Student: The target is a Fis family transcriptional regulator: MRKSDKKIENQIRDVLTEVCEDTLKGYEGFLWVTHTVKYSSFPQSLKIVCVFETDQDRANFLMGEDQFHVSTAIQKAFDKVGVQLKNVDKHISYDTKKNRE

The starting minibinder is: MTLEELLRLSPEEVEVSPAGDDDPNLTPENALRMLRYGYGEEHGFSSEDRELLRKARARRRVNFYIIPKGADPDDYFSVTIIWPEGAEPESQ

Folding the sequences together gives this model.
């Protein structure tokens, strides 16, 4: 890992921790947020997944304007640390916890 | 390699390492399950791995790296899970 990768990793973690606490945890059924990154192709490779307990919780979240609030919160948090995302929505997805083995 | 291509690999085709000193040493199988299924102790983790994840959840995060065997060492994926404060999974 390069030093610049560690800086970006810390910035993403700080951003998503903030968004998790200030925005996501208030939504019914929200469980956790994940992200994956390949630093050799950052920011294009950044994928953020917000996970809900049930399909109904996810559906309820998606029916309203809550997606817009999450996208805005993530964009604002990344702007504060100087990370530029051209289309934040393409980096975010919403999923349901899976119990299958 | 893309994330989708990584997700089609078998456990024998990847290497996994913890990102920090407090992160769990996941097996390749458990790491791939976390990527495929979006996490949860229901995904067949061993007792030792579950305990490490409980500790990571108490810290509210886990971070690990995954890379295909034989790939460029700089071409790894960094994976992080973040739980909200006070989130504790049901035991067992």
């Amino acid at each position: 890992m390069r030093k610049s990768d560690k800086k970006i990793e810390n910035q993403i973690r700080d951003v998503l921790t903030e968004v998790c606490e200030d925005t996501l945890k208030g939504y019914e059924g929200f469980l956790w947020v994940t992200h994956t990154v390949k630093y050799s192709s950052f920011p294009q490779s950044l994928k953020i997944v917000c996970v809900f307990e049930t399909d109904q919780d996810r559906a309820n979240f998606l029916m309203g304007e809550d997606q817009f609030h999450v996208s805005t919160a993530i964009q604002k948090a990344f702007d504060k640390v100087g990370v530029q995302l051209k289309n934040v929505d393409k980096h975010i997805s919403y999923d349901t916890k899976k119990n299958r083995e | 390699m893309t994330l989708e291509e990584l997700l089609r690999l078998s456990p024998e085709e990847v290497e996994v390492s913890p990102a920090g000193d407090d992160d769990p040493n996941l097996t390749p199988e458990n790491a791939l399950r976390m990527l495929r299924y979006g996490y949860g102790e229901e995904h067949g983790f061993s007792s030792e791995d579950r305990e490490l994840l409980r500790k990571a959840r108490a810290r509210r995060r886990v971070n690990f790296y995954i890379i295909p065997k034989g790939a460029d060492p700089d071409d790894y994926f960094s994976v992080t899970i973040i739980w909200p404060e006070g989130a504790e999974p049901e035991s067992q």

Where do they meet?

Tutor: The binder's third strand pairs with the target strand carrying V33, H35 and V37, while its second helix lies against target W32. All structures and binding effects here are computed estimates, untested by experiment.

Student: What does F77W/T80E do? In that third strand, F77 touches target K38 and T80 hydrogen-bonds to target H35.

Tutor: Predicted binding is stronger, so this design becomes the baseline. W77 spreads across target T36, V37, K38 and S45, while E80 keeps the backbone pairing and forms a salt bridge with target R13. Either swap could be responsible.

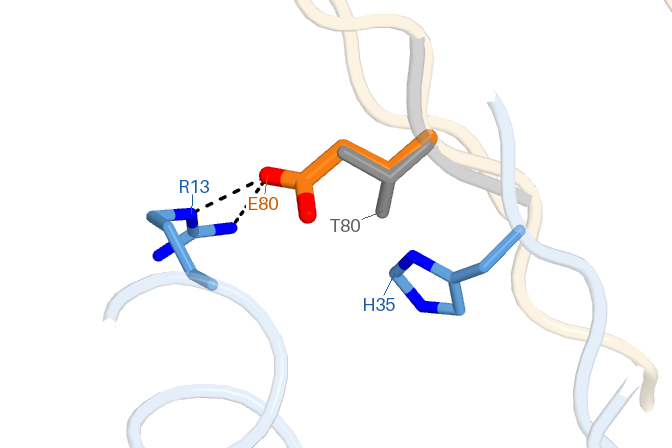
T80E beside target R13 and H35, with the old side chain gray, the new one orange and target residues blue. The close-ups each come from a single predicted structure, whose polar contacts are dashed; a bond that most other predictions lack is treated as absent in the text.

Student: And R33H/P84I? Binder R33 has no lasting contact, while loop residue P84 rests on target C20, K25 and F30.

Tutor: Predicted binding is about the same, and the baseline stays. I84 gains packing and a backbone hydrogen bond with target L31 but leaves C20, possibly an even trade.

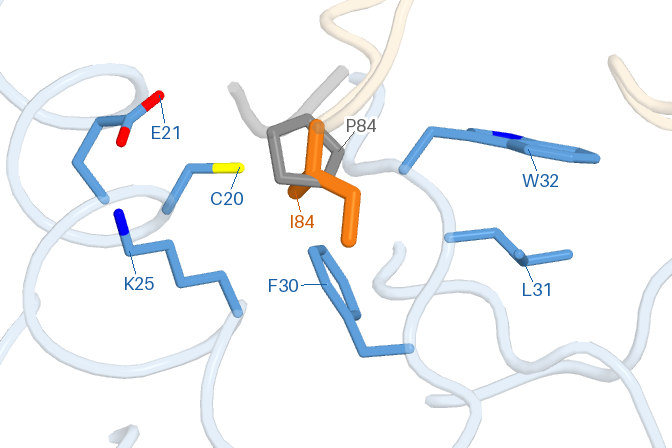
P84I near target C20, K25, F30 and L31.

Student: What about reverting with W77F, given the tryptophan's reach from target T36 to S45?

Tutor: The prediction hardly moves, although F77 touches only target K38. That points to T80E and its salt bridge as the earlier gain. The baseline keeps W77.

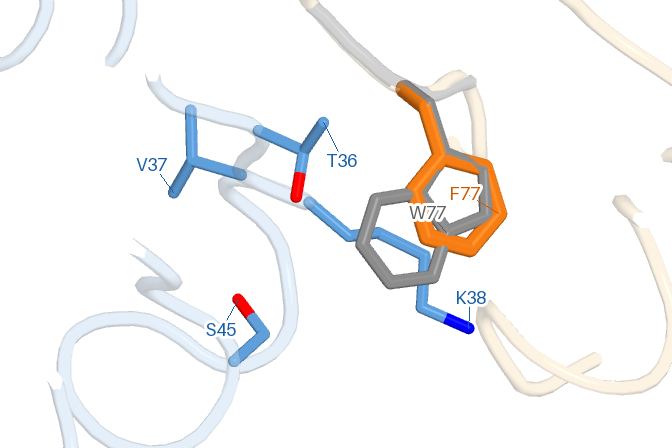
W77F beside target T36, V37, K38 and S45.

Student: How does M1F/E41Y/Y65V fare? Binder M1 bonds through its backbone to target K38, E41 grazes target N99, and Y65 contacts target M1 and E9.

Tutor: It gives weaker predicted binding. F1 keeps the backbone bond and Y41 meets target K98, but V65 cannot hydrogen-bond to target E9. That loss is a plausible cause, though not isolated.

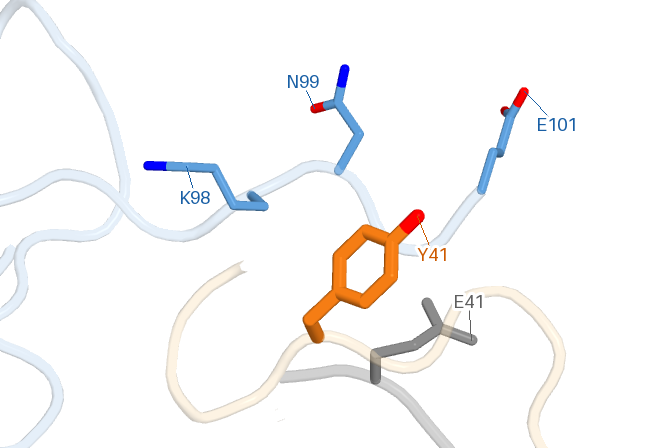
E41Y near target K98, N99 and E101.

Student: And L35S/G40S/Y76H? Binder L35 and G40 skim target T36 and W32 respectively, while Y76 contacts target D5 and Y39.

Tutor: Binding is predicted to be weaker. H76 still meets target Y39 but loses the hydrogen bond to D5. The serines make little contact and might also unsettle the second helix and its adjoining loop.

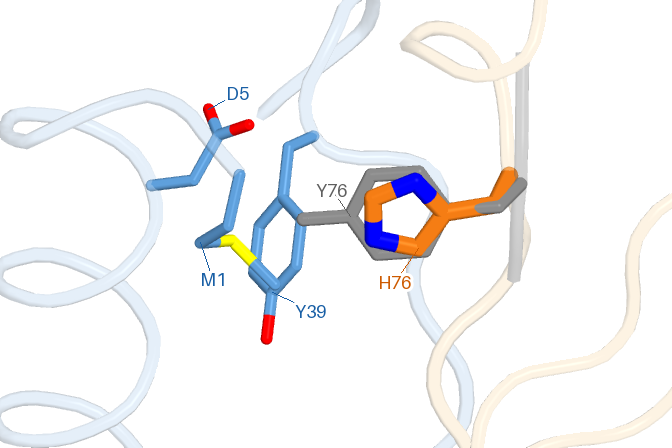
Y76H beside target M1, D5 and Y39.

Student: What about G44R, at a loop glycine with no regular target contact?

Tutor: Predicted binding is stronger, and R44 joins the baseline. Its proximity to the similarly charged target R100 doesn't explain that. Binder Y37 and G38 gain contacts with target W32, so the benefit may be indirect.

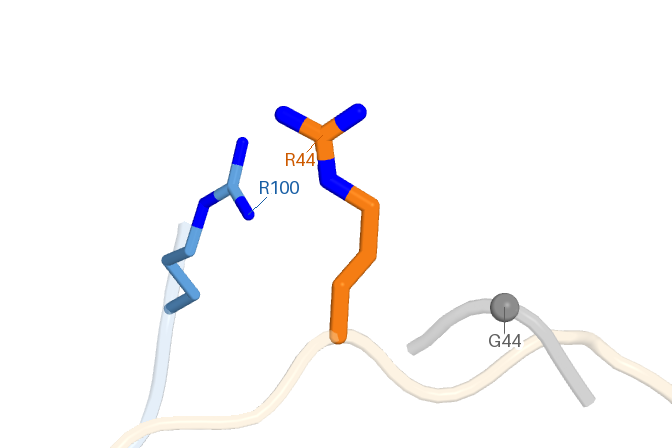
G44R near target R100, with the old binder laid onto the new pose.

Student: Suppose G40R/R44G moves that arginine from beside target R100 to where G40 brushes target V51 and T96 through K98?

Tutor: The result is weaker predicted binding. R40 only grazes target K98, and binder G38 loses its bonds to target W32 and T34. Removing R44, replacing a flexible glycine, or both could be at fault.

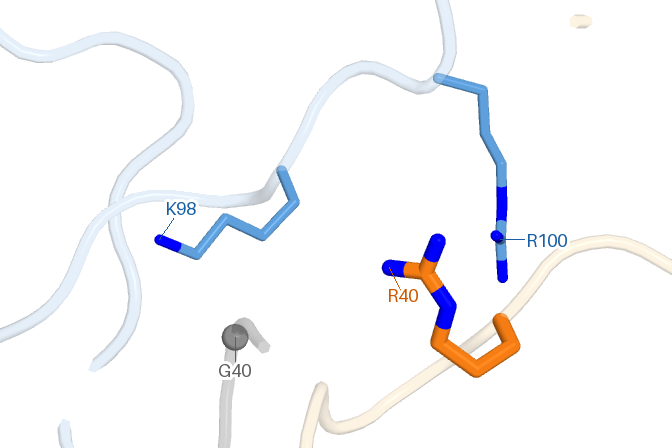
G40R near target K98 and R100, with the old binder laid onto the new pose.

Student: What of H43L/Y76Q/I82M? Binder H43 touches target N99, Y76 meets target M1, D5 and Y39, and I82 sits against target L16, C20 and V33.

Tutor: Predicted binding holds level, so the baseline stands. L43 and Q76 largely lose contact, while M82 adds target T17 and binder D74 forms a salt bridge with target R2. Gains may offset losses.

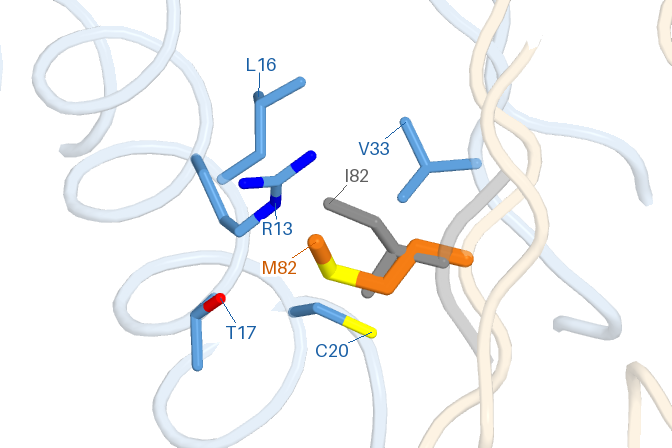
I82M among target L16, T17, C20 and V33.

Student: And N63P/S78A? In the second strand, N63 hydrogen-bonds to target R13; in the third, S78 bonds to target E9 and pairs with V37.

Tutor: This design has weaker predicted binding. The bonds to target R13 and E9 disappear, though the backbone pairing survives. Proline also lacks an amide hydrogen and may distort its strand.

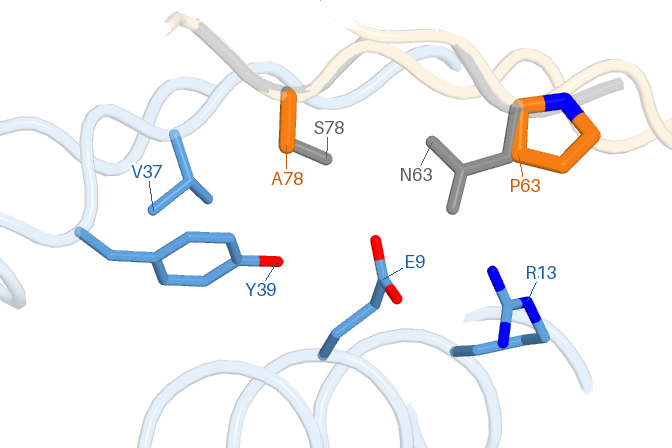
N63P/S78A near target E9, R13, V37 and Y39.

Student: What about S78A alone, removing the hydroxyl that meets target E9?

Tutor: Predicted binding is essentially unchanged, and the baseline keeps serine. A78 still pairs with target V37 and touches target Y39. The hydroxyl seems dispensable, which implicates N63P in the previous loss.

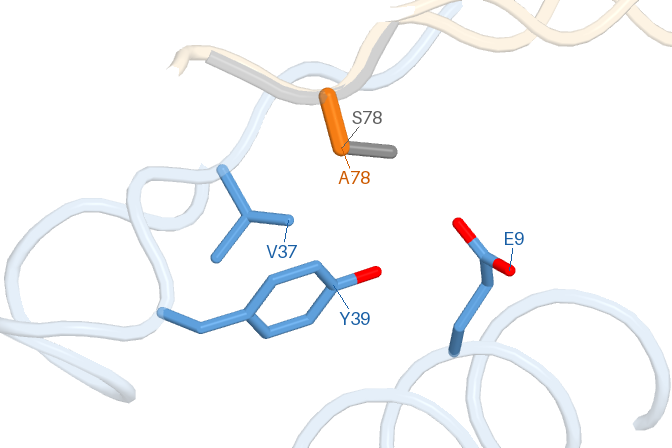
S78A beside target E9, V37 and Y39.

Student: How about Y37I/Y65I/E80N? Binder Y37 lies on target W32, Y65 contacts target M1 and E9, and E80 pairs with target R13 and H35.

Tutor: Modeled binding is weaker. I37 still reaches target W32 and N80 bonds to target H35, but the R13 salt bridge and the E9 hydrogen bond are gone. Both losses fit earlier designs, though their shares are unclear.

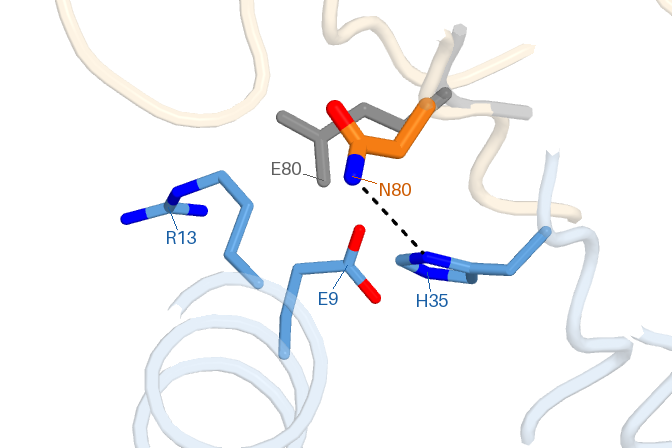
E80N near target E9, R13 and H35.

Student: And W77D/P84Y, where W77 covers target V37 and K38, and P84 meets target C20, K25 and F30?

Tutor: Predicted binding is far weaker, with no reliable arrangement of the complex to read contacts from. Aspartate may suit that strand poorly, or tyrosine may crowd the loop.

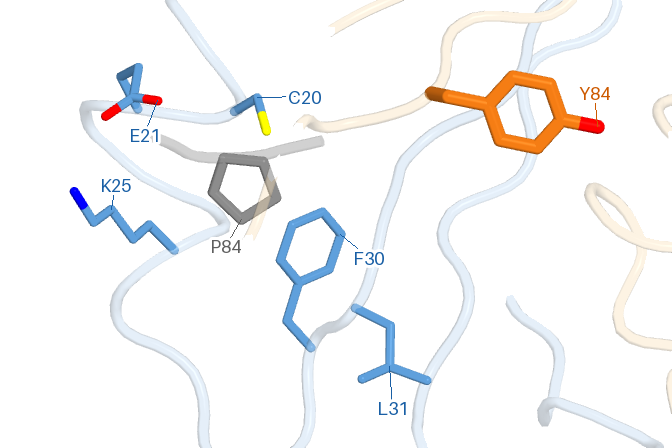
P84Y laid onto the earlier design's pose, near target C20, K25 and F30.

Student: What follows from R61Y/Q92W? Binder R61 lies against target R13, and the terminal Q92 skims target L31, W32 and K97.

Tutor: There is little change in predicted binding, and neither swap is kept. Y61 still touches target R13, while W92 finds no steady partner. Relieving that like-charge pairing apparently offers little here.

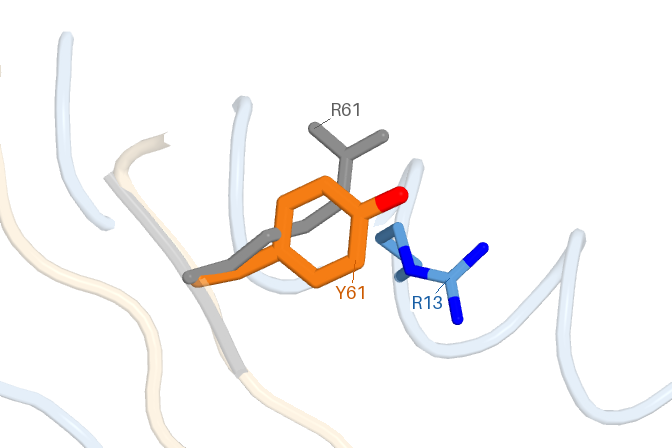
R61Y beside target R13.

Student: And W77Y, changing the ring over target V37 and K38?

Tutor: Predicted binding comes out weaker. Y77 retains only target K38, and binder Y37 and G38 lose contacts with target W32. Since phenylalanine is tolerated on an earlier baseline, ring size alone is an unlikely explanation; the hydroxyl or the changed background may matter.

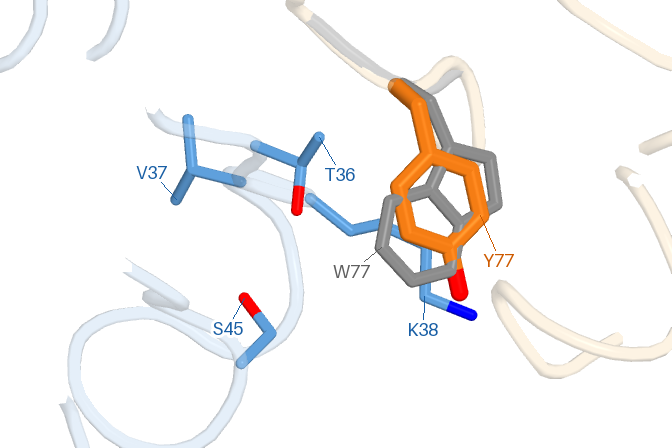
W77Y beside target T36, V37, K38 and S45.

Student: What about D75W/E80Y/P84K? Binder D75 contacts target K38 and S40, E80 bridges to target R13, and P84 rests by target C20.

Tutor: Binding is predicted to be far weaker. W75 loses the hydrogen bond to target S40, Y80 touches target R13 without complementing its charge, and K84 trades target C20 for L31. The lost salt bridge is one likely contributor.

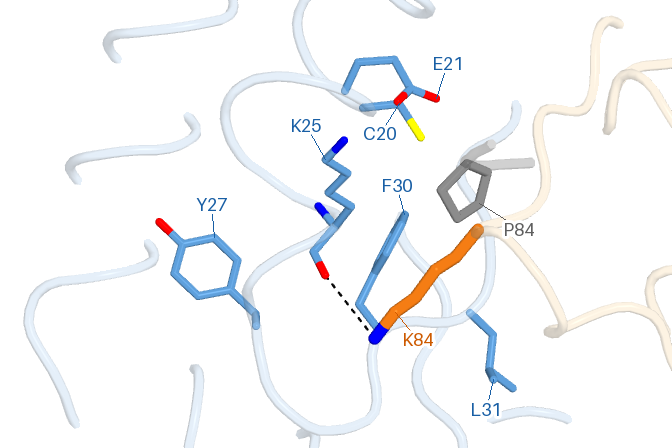
P84K near target C20, K25, F30 and L31.

Student: And G38V/G40E? In the second helix, G38 makes backbone bonds to target W32 and T34, while G40 lightly contacts the patch around target K98.

Tutor: This also gives far weaker predicted binding. V38 touches target T34 but loses both bonds, and E40 hardly reaches target K98. Side chains here may prevent a close approach or strain a backbone shape that glycine allows.

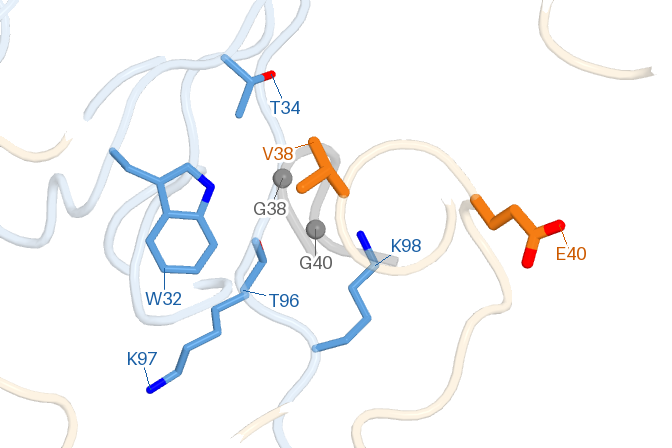
G38V/G40E near target W32, T34 and K98.

Student: What does Y39T/D74E/S78A do? Binder Y39 contacts target T34, T36, K47 and V49, D74 grazes target S40, and S78 bonds to target E9.

Tutor: Predicted binding is stronger, and all three swaps enter the baseline. T39 keeps only target V49, the longer E74 forms a salt bridge with target R2, and binder G40 gains a backbone bond to target K98. S78A alone is neutral, so the new charge pair or the smaller residue at 39 probably helps, but neither is isolated.

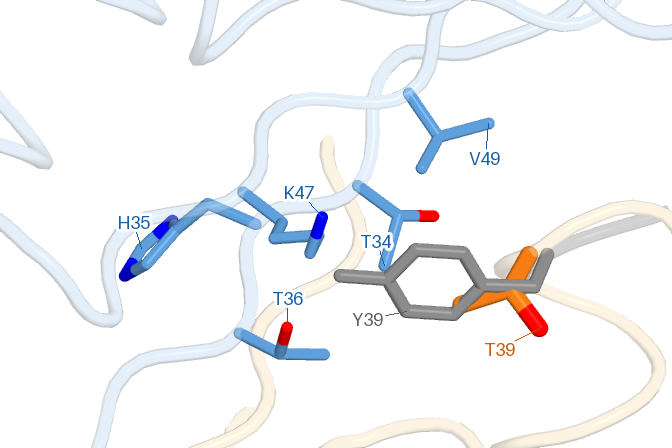
Y39T near target T34, T36, K47 and V49.

Student: Which design is best overall?

Tutor: That one, carrying Y39T/G44R/D74E/F77W/S78A/T80E, with far stronger predicted binding than the start: MTLEELLRLSPEEVEVSPAGDDDPNLTPENALRMLRYGTGEEHRFSSEDRELLRKARARRRVNFYIIPKGADPEDYWAVEIIWPEGAEPESQ

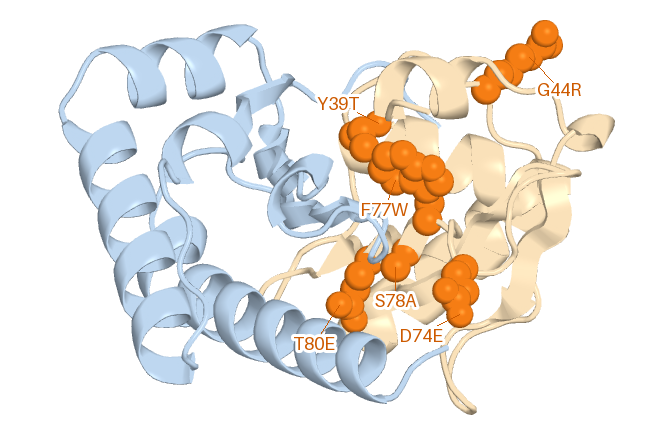
The final complex, with the target pale blue, the binder pale orange and side chains that differ from the start as orange spheres.

Student: So what does this target want from a binder?

Tutor: The predictions favor a strand whose positions 78, 80 and 82 pair with target V37, H35 and V33. A small side chain suffices at 78, glutamate at 80 complements target R13, and a hydrophobic residue at 82 covers target L16 and C20. Tryptophan suits 77, with phenylalanine tolerated in one setting.

Around that strand, they favor binder Y65 bonding to target E9, glycines at 38 and 40, and arginine at 44. Binder T39 and E74 are supported only in combination. They disfavor tyrosine at 77 and, judging from combined swaps, proline at 63, aspartate at 77, larger residues at those glycines, and losing the negative charge at 80.